The target is thymidylate kinase from Photobacterium.

Target sequence: MVLSECRQLMSQHSFVEARLVHDFLSAGWSIHFIDYEGNDVPLTDTYGIPCSFDSLKQAEDQVNQVGECPVRIDSLFRFAER

Starting antibody, with heavy (HC) and light (LC) chains each numbered sequentially: VH: EVQLQESGAELMKPGASVKISCKATGYIVTLYDMEWIKQRPGHSLEWIGEINPFYNVIYYNEKVKGKVTFTADASSNTAYMQLSSLTSEDSAVYYCARQDLYIDYWGQGTTLTVSS VL: DIELTQSPATLSVTPGDSVSLSCRASQSVVGNLHWYQQKSHESPRLLIKYASRLMSGIPSRFSGSGSGTDFTLSINSVETEDFGVYFCQQGWKLPFTFGGGTKLDIK

In silico complex, binder last:
């Protein structure tokens, strides 16, 4: 879901939290918004490719530009099992 | 069968330090955040803080900053909380609890008594 | 810090009665509010996540409602195993905070 759509959903309080996920392949951080039904909503570009950030701070800053919600760091292996 | 087994009750003197352990079974401790919660008789439950054990990212409640240290040991699958400079106000039951979007499993609690 | 105020402090009921427990937040927690049960000499147990989502294995007589600042835990037809203390907890902002609890007593 692209940035503008994530901002719209955030303004409607649709997300319970943002999870920061490390990706071994890209060696970067991705942002996954979780809604109240538990659905995983990744922040992507217009082609549906998950955005990648070089550091936790850059990823946290990007979440803050979307809006206010709890931010947590997800453990790598839990997502890799999906 | 996720279980969190805490260390046994502690009787301590003021000014001492104590280290409470929380051994996880049924899951790998580095996969989830660990919360620490204090329960005093006659007071609300108090969130002490949390650790992400994989990245060693720690958040402390400001009320306990300088009092508490969190660590974790992946080889023993155990999380730890150390309390320093103990006072009678530290007498409480201390819980470890696993976090995944919400707190889903709690340890049995460790009773700490600080008396002169 | 977000303060959670639970009322009443104690609620005395006969098994079979239906009850509602209140939790009020000092500022909006949106829907990031959870309900726990603690029986004597036990750890807390999560009943309801995100205001209204019943945990697996929790009897359907338990339900939750509310959003923002006002939340309610309801128990339809209280059973003897339901006696204990009920806490609300917000996860919207650090530090996470708990309500003072409502004791559900037999009477």
């Amino acid at each position: 879901m692209v940035l503008s759509e994530c901002r719209q959903l955030m303004s409607q309080h649709s997300f319970v939290e943002a999870r920061l996920v490390h990706d071994f392949l890209s060696a970067g951080w991705s942002i996954h918004f979780i809604d109240y039904e538990g659905n995983d909503v990744p922040l992507t570009d217009t082609y549906g490719i998950p955005c990648s950030f070089d550091s936790l701070k850059q990823a946290e800053d990007q979440v803050n530009q979307v809006g206010e919600c709890p931010v947590r760091i997800d453990s790598l292996f839990r997502f890799a099992e999906r | 069968e996720v279980q969190l087994q805490e260390s046994g009750a502690e009787l301590m003197k003021p000014g001492a330090s104590v280290k409470i352990s929380c051994k996880a079974t049924g899951y790998i401790v580095t996969l989830y955040d660990m919360e620490w919660i204090k329960q005093r008789p006659g007071h609300s439950l108090e969130w002490i803080g949390e650790i992400n054990p994989f990245y060693n990212v720690i958040y402390y409640n400001e009320k306990v900053k300088g009092k508490v240290t969190f660590t974790a040991d992946a080889s023993s699958n155990t999380a730890y909380m150390q309390l320093s400079s103990l006072t009678s106000e530290d007498s409480a039951v201390y819980y470890c609890a696993r976090q995944d979007l919400y707190i889903d499993y709690w340890g049995q609690g460790t009773t700490l008594t600080v008396s002169s | 810090d977000i303060e959670l105020t639970q009322s009443p402090a104690t609620l005395s009921v006969t098994p079979g009665d239906s009850v509602s427990l209140s939790c009020r937040a000092s500022q909006s927690v949106v829907g990031n509010l959870h309900w726990y049960q603690q029986k004597s000499h036990e750890s807390p147990r999560l009943l309801i996540k995100y205001a209204s989502r019943l945990m697996s294995g929790i009897p359907s007589r338990f339900s939750g409602s509310g959003s923002g600042t006002d939340f309610t835990l309801s128990i339809n037809s209280v059973e003897t195993e339901d006696f204990g203390v009920y806490f609300c907890q917000q996860g919207w902002k650090l530090p996470f905070t708990f309500g003072g609890g409502t004791k559900l007593d037999i009477k």

All structures and binding outcomes here are computed, not measured.

## Round 1: LC 31

Problem: LC Gly31 only grazes target Tyr36. What's the binding verdict on Gly31→Arg?

Solution: Favorable, with much stronger predicted binding, so the swap stays. Arginine packs against Tyr36 and hydrogen-bonds to the backbone of target His13, likely reaching surface that glycine cannot.

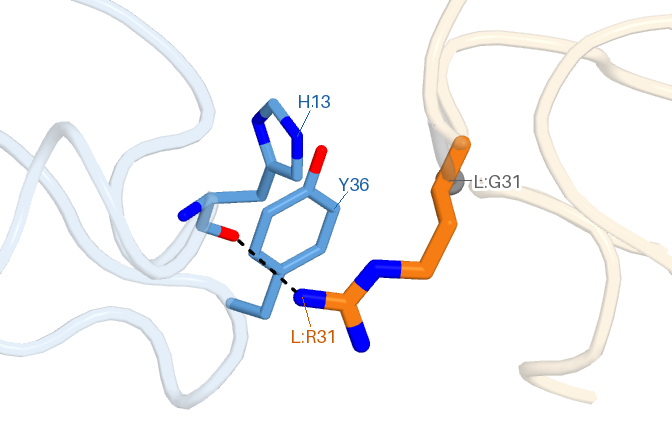
LC Gly31→Arg beside target His13 and Tyr36, with the old side chain gray, the new one orange and target residues blue. Each close-up shows one of several predicted models, with close polar atoms joined by dashes; the description keeps to bonds found in a majority of the models.

## Round 2: HC 33 and 57, LC 93

Problem: HC Asp33 and LC Lys93 form salt bridges with target Arg72 and Glu68 respectively, and HC Val57 touches target Ile73. Imagine the best design so far with HC Asp33→Pro/HC Val57→Thr/LC Lys93→Arg. How would affinity compare?

Solution: Predicted affinity is far lower, with no reliable binding pose. Removing a charged partner of Arg72 is a plausible cause, though untested alone.

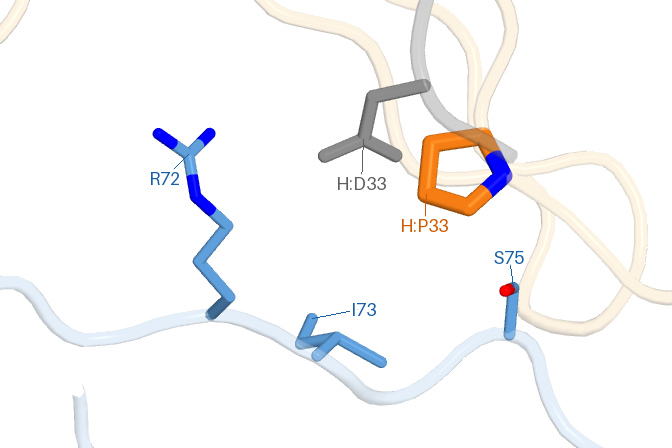
HC Asp33→Pro near target Arg72, Ile73 and Ser75.

## Round 3: Four HC positions

Problem: HC Asp33 pairs with target Arg72. HC Phe54 covers target residues 75–77, HC Tyr55 meets Trp29 and Ile73, and HC Leu101 meets Glu17, Arg19 and Ile34. Could HC Asp33→Asn/Phe54→Pro/Tyr55→Ile/Leu101→Asp cost some grip?

Solution: Yes, the predicted grip loosens sharply and the pose becomes uncertain. Losing a charge, two rings and a hydrophobic side chain together probably strips away too much.

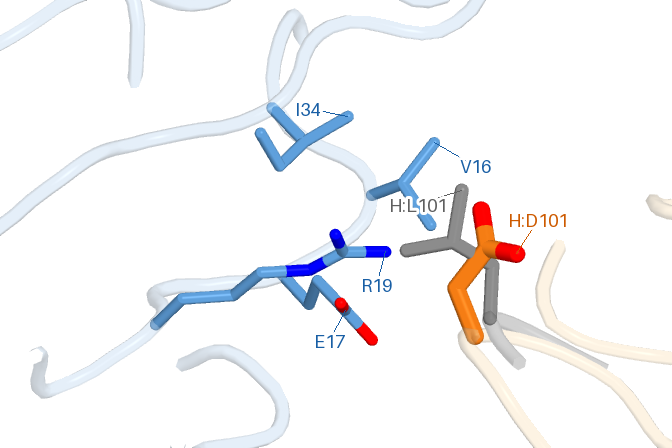
HC Leu101→Asp near target Val16, Glu17, Arg19 and Ile34.

## Round 4: HC 55, LC 31 and 32

Problem: HC Tyr55 rests on target Trp29 and Ile73, LC Arg31 holds His13 and Tyr36, and LC Asn32 skims Val16, Tyr36 and Pro70. What's the verdict on HC Tyr55→Thr/LC Arg31→Gly/LC Asn32→Arg?

Solution: Unfavorable, with much weaker predicted binding and no dependable pose. This undoes round 1, and an arginine next door apparently cannot make up for the combined changes.

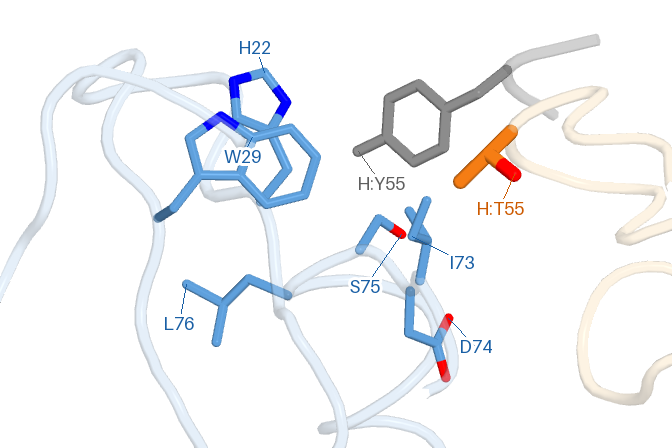
HC Tyr55→Thr near target Trp29 and Ile73.

## Round 5: HC 31, 33 and 100

Problem: HC Leu31 contacts target Phe77 and Arg78. HC Asp33 bridges to target Arg72, and HC Asp100 to Arg19 and Arg78. How would affinity compare with HC Leu31→Tyr/Asp33→Leu/Asp100→Tyr?

Solution: Predicted affinity is lower. HC Tyr31 still meets Phe77, but both aspartates' salt bridges give way to packing, and HC Glu35 loses its bridge to Arg72. These arginines probably prefer polar partners.

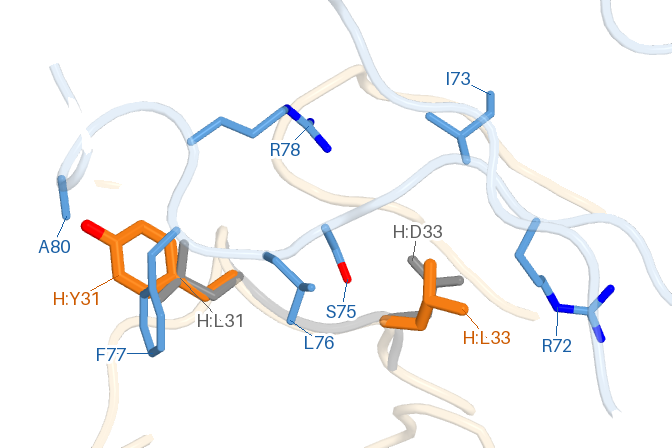
HC Leu31→Tyr/Asp33→Leu near target Arg72, Ser75 and Phe77.

## Round 6: HC 100

Problem: HC Asp100 pairs with target Arg19 and Arg78. Could Asp100→Asn loosen the grip?

Solution: No, the predicted grip stays about the same, and the swap is set aside. Asparagine hydrogen-bonds to Arg19, suggesting that a neutral polar group suffices here.

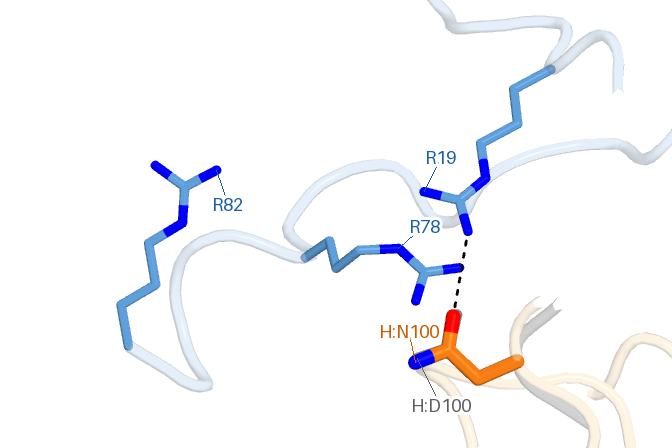
HC Asp100→Asn near target Arg19 and Arg78.

## Round 7: HC 101

Problem: HC Leu101 lies against target Glu17, Arg19 and Ile34, on the strands. What's the verdict on Leu101→Val?

Solution: Unfavorable, with weaker predicted binding. Valine touches Val16 and Glu17 but misses Arg19 and Ile34, and HC Glu35's bridge to Arg72 disappears. Leucine's extra length likely fills this patch better.

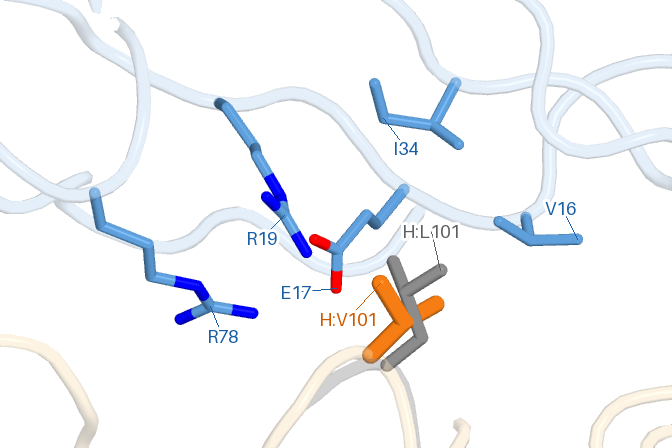
HC Leu101→Val near target Val16, Glu17, Arg19 and Ile34.

## Round 8: HC 55, 99 and 100, LC 50

Problem: HC Tyr55 touches target Trp29 and Ile73, HC Gln99 touches Arg72, HC Asp100 bridges to Arg19 and Arg78, and LC Tyr50 covers Val16 and Tyr36. Imagine HC Tyr55→Phe/HC Gln99→Ile/HC Asp100→Asn/LC Tyr50→Phe. How would affinity compare?

Solution: Predicted affinity is higher, and all four carry forward. HC Phe55 adds target His22 and Phe24, HC Ile99 and LC Phe50 keep their predecessors' partners, and HC Asn100 hydrogen-bonds to Arg19. Since Asn100 alone changed little, the gain may come from more hydrophobic packing by the other three.

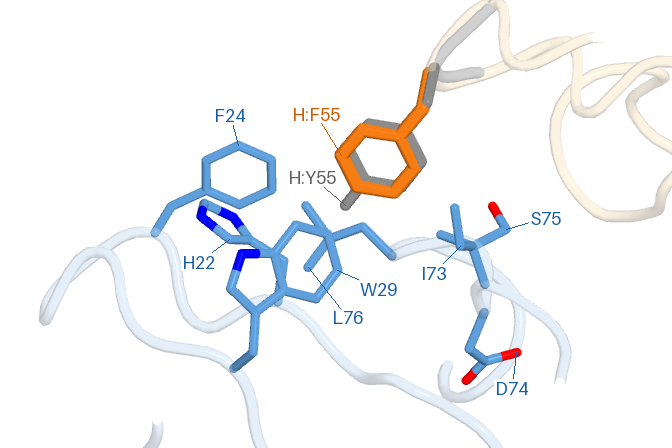
HC Tyr55→Phe among target His22, Phe24, Trp29 and Ile73.

## Round 9: HC 31 and 52, LC 30

Problem: HC Leu31 now just brushes target Ser75, HC Asn52 hydrogen-bonds to Ile73's backbone, and LC Val30 touches His13. Could HC Leu31→Asn/HC Asn52→Ile/LC Val30→Ile cost some grip?

Solution: Yes, the predicted grip loosens. HC Asn31 gains hydrogen bonds to target Arg78, Glu81 and Arg82, while the isoleucines pack on Ile73 and His13. Backbone bonds to Ile73 and Ser75 vanish, but the contacts don't clearly explain the decline.

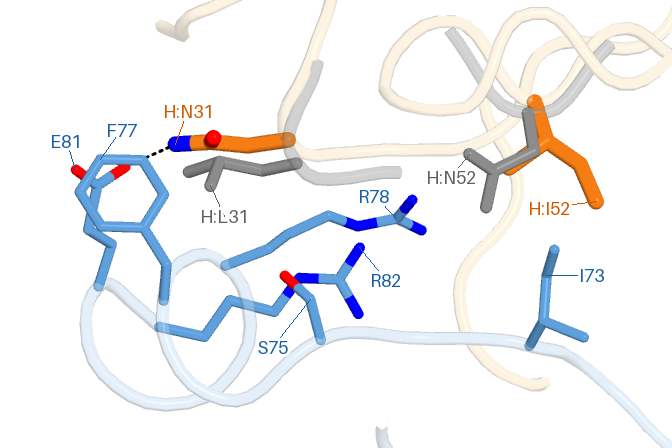
HC Leu31→Asn/Asn52→Ile near target Ile73, Arg78, Glu81 and Arg82.

## Round 10: HC 28

Problem: HC Ile28, in the first binding loop, has no lasting target contact. What's the verdict on Ile28→Pro?

Solution: Indifferent, with no real predicted change, so it isn't kept. Proline makes no steady contact either, which probably explains the tolerance.

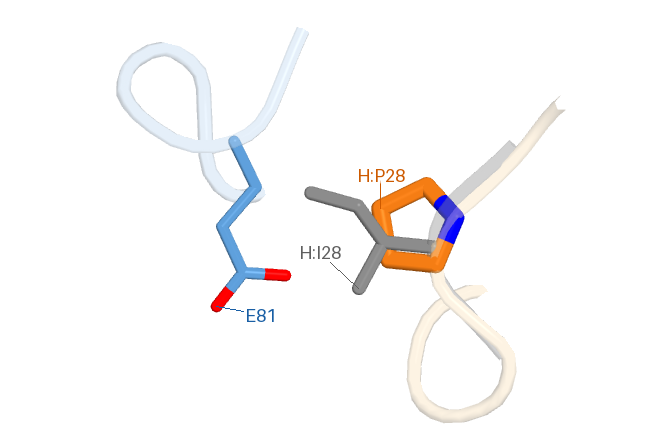
HC Ile28→Pro with target Glu81.

## Round 11: HC 52 and 54, LC 31 and 50

Problem: HC Asn52 bonds to target Ile73's backbone, and HC Phe54 meets Phe24 and Phe77. LC Arg31 holds target His13 and Tyr36, and LC Phe50 covers Val16 and Tyr36. How would affinity compare with HC Asn52→Ala/HC Phe54→Tyr/LC Arg31→Ser/LC Phe50→Trp?

Solution: Predicted affinity is far lower. Both new rings still pack, but alanine and serine lose the hydrogen bonds to Ile73 and His13. Given round 1, shortening LC Arg31 probably contributes.

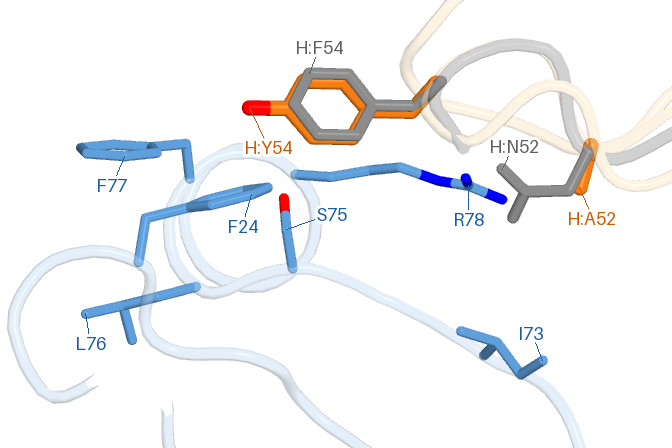
HC Asn52→Ala/Phe54→Tyr near target Phe24, Ile73 and Arg78.

## Round 12: HC 32

Problem: HC Tyr32 hardly reaches target Glu81. Could Tyr32→Phe weaken the grip?

Solution: No, the predicted grip is much as before, and tyrosine stays. Phenylalanine leans on target Arg78, and the hydroxyl seems dispensable.

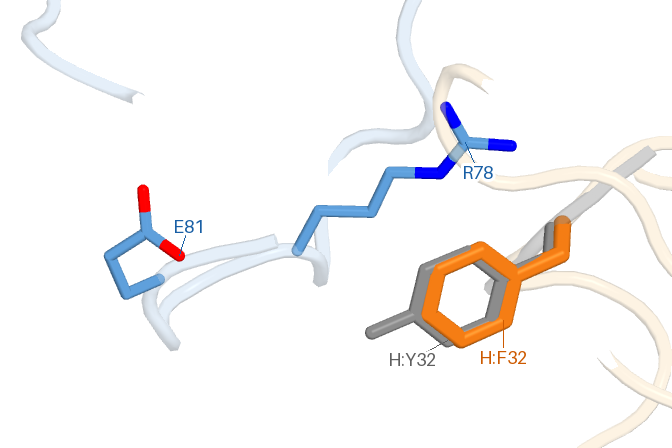
HC Tyr32→Phe near target Arg78 and Glu81.

## Round 13: HC 28 and 52, LC 96

Problem: HC Ile28 has no steady partner, HC Asn52 bonds to target Ile73's backbone, and LC Phe96 grazes Arg72. What's the verdict on HC Ile28→Pro/HC Asn52→Met/LC Phe96→Tyr?

Solution: Favorable, with stronger predicted binding, and all three are kept. Methionine packs against Ile73, and tyrosine's hydroxyl offers Arg72 a hydrogen bond. HC Thr30 gains a backbone bond to target Arg78, and HC Leu31 engages Arg78 and Arg82. Proline still has no steady partner and did little alone, so the other two are likelier contributors.

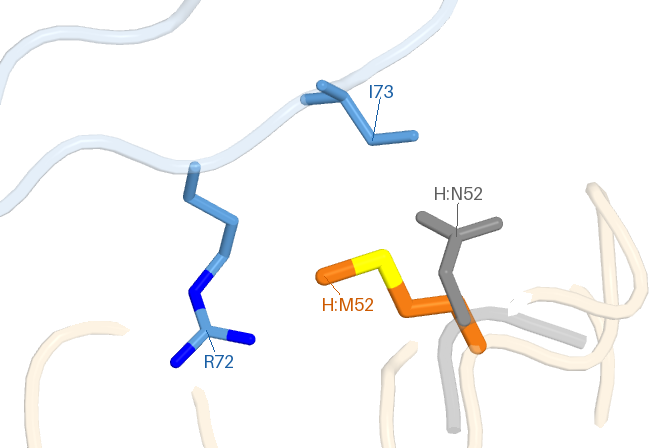
HC Asn52→Met near target Arg72 and Ile73.

## Round 14: LC 91

Problem: LC Gly91 lightly touches target Pro70. Imagine changing only Gly91→Tyr. How would affinity compare?

Solution: Predicted affinity is far lower. Tyrosine packs against target Arg72 and hydrogen-bonds to it, but HC Thr30 and Leu31 lose their hold on Arg78 and Arg82. The bulky ring probably shifts how the whole antibody sits.

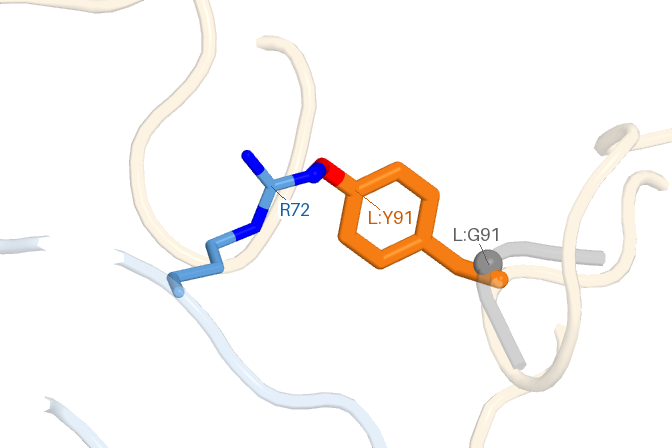
LC Gly91→Tyr beside target Arg72.

## Round 15: HC 31 and 55, LC 53 and 96

Problem: HC Leu31 holds target Arg78 and Arg82, and HC Phe55 covers residues 73–75. LC Arg53 bonds to target Tyr36's backbone and bridges to Glu37, and LC Tyr96 bonds to Arg72. Could HC Leu31→Met/HC Phe55→Trp/LC Arg53→Gln/LC Tyr96→Arg cost some grip?

Solution: Yes, the predicted grip loosens greatly. Tryptophan gains contacts, but methionine shifts to target Ser75 and Leu76, and glutamine loses the Glu37 bridge. LC Arg96 also puts a positive charge beside target Arg72, likely repelling it.

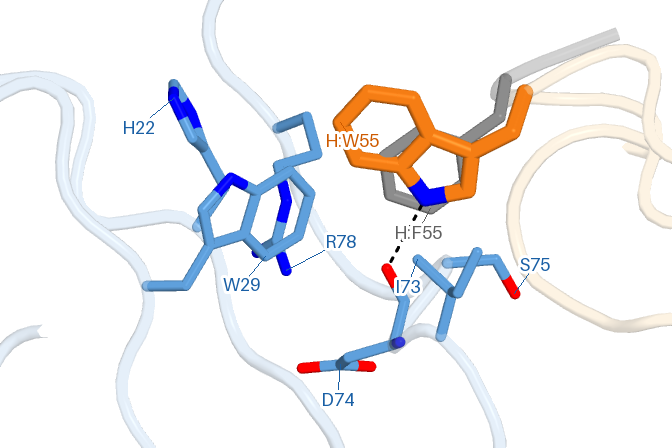
HC Phe55→Trp near target His22, Trp29, Ile73 and Asp74.

## Round 16: HC 31 and 99, LC 30 and 50

Problem: HC Leu31 holds target Arg78 and Arg82, HC Ile99 skims Arg72, LC Val30 meets His13, and LC Phe50 covers Val16 and Tyr36. What's the verdict on HC Leu31→Phe/HC Ile99→Glu/LC Val30→Arg/LC Phe50→Tyr?

Solution: Unfavorable, with much weaker predicted binding. No trustworthy pose emerges, so contacts cannot explain it. Earlier designs accommodated LC Tyr50, making the other swaps likelier suspects.

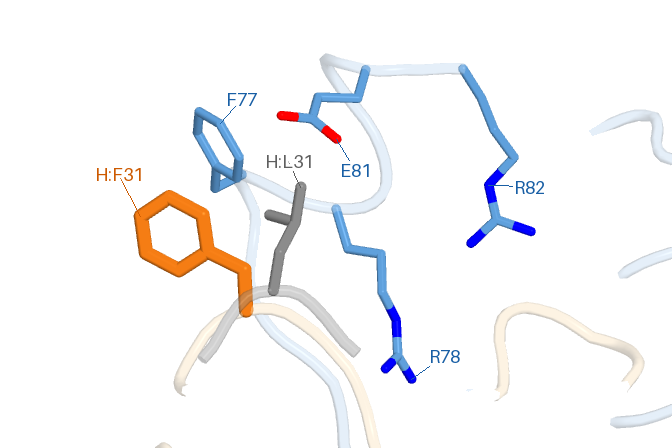
HC Leu31→Phe near target Arg78 and Arg82.

## Round 17: HC 31, 54 and 55

Problem: HC Leu31 holds target Arg78 and Arg82, HC Phe54 meets Ser75 and Arg78, and HC Phe55 spans residues 73–75. How would affinity compare with HC Leu31→Val/Phe54→Trp/Phe55→Met?

Solution: Predicted affinity is lower. Tryptophan hydrogen-bonds to Ser75 and packs against Phe77 and Arg78, but valine retains only backbone bonds and methionine only Ile73. The lost packing probably outweighs the gain.

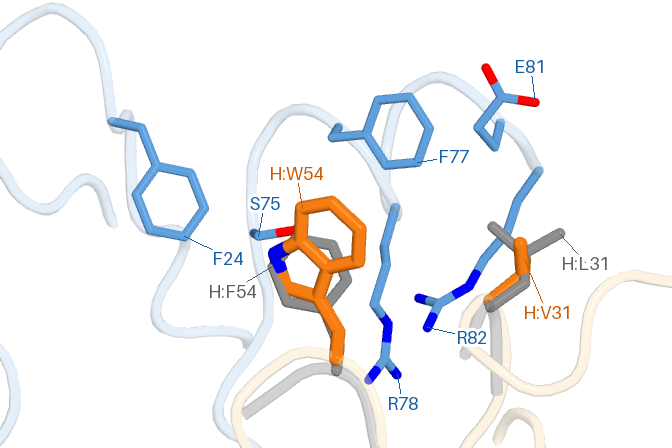
HC Leu31→Val/Phe54→Trp near target Ser75, Phe77, Arg78 and Arg82.

## What this target wants

The best design is round 13's, which keeps the swaps of rounds 1 and 8 and is predicted to bind far better than the start: VH: EVQLQESGAELMKPGASVKISCKATGYPVTLYDMEWIKQRPGHSLEWIGEIMPFFNVIYYNEKVKGKVTFTADASSNTAYMQLSSLTSEDSAVYYCARINLYIDYWGQGTTLTVSS VL: DIELTQSPATLSVTPGDSVSLSCRASQSVVRNLHWYQQKSHESPRLLIKFASRLMSGIPSRFSGSGSGTDFTLSINSVETEDFGVYFCQQGWKLPYTFGGGTKLDIK

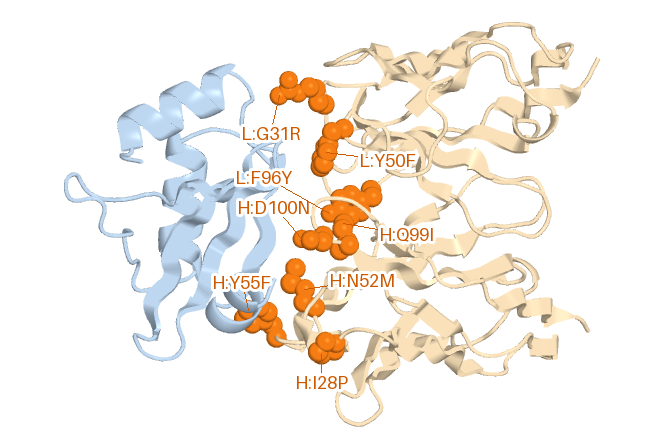
The final complex, with the target pale blue, the binder pale orange and changed side chains as orange spheres.

The predictions favor acidic and polar partners around target Arg72: HC Asp33, HC Glu50 and LC Tyr96. Target Arg19 is content with neutral HC Asn100.

Along target residues 73–82, they favor hydrophobic packing from HC Leu31, Met52, Phe54 and Phe55, though these were only changed in groups. HC 101 prefers leucine to valine, probably for its reach to target Ile34.

On the light chain, the clearest predicted gain is LC Arg31 against target His13 and Tyr36. The modelled interface also uses rings at LC 50 and 92, against target Val16 and Pro70 respectively, and positive charges at LC 53 and 93, facing Glu37 and Glu68.

The predictions argue against bulk at LC 91 and, less directly, against positive charge beside target Arg72 or removing HC Asp33. A new contact is no bargain if it displaces the rest of the interface.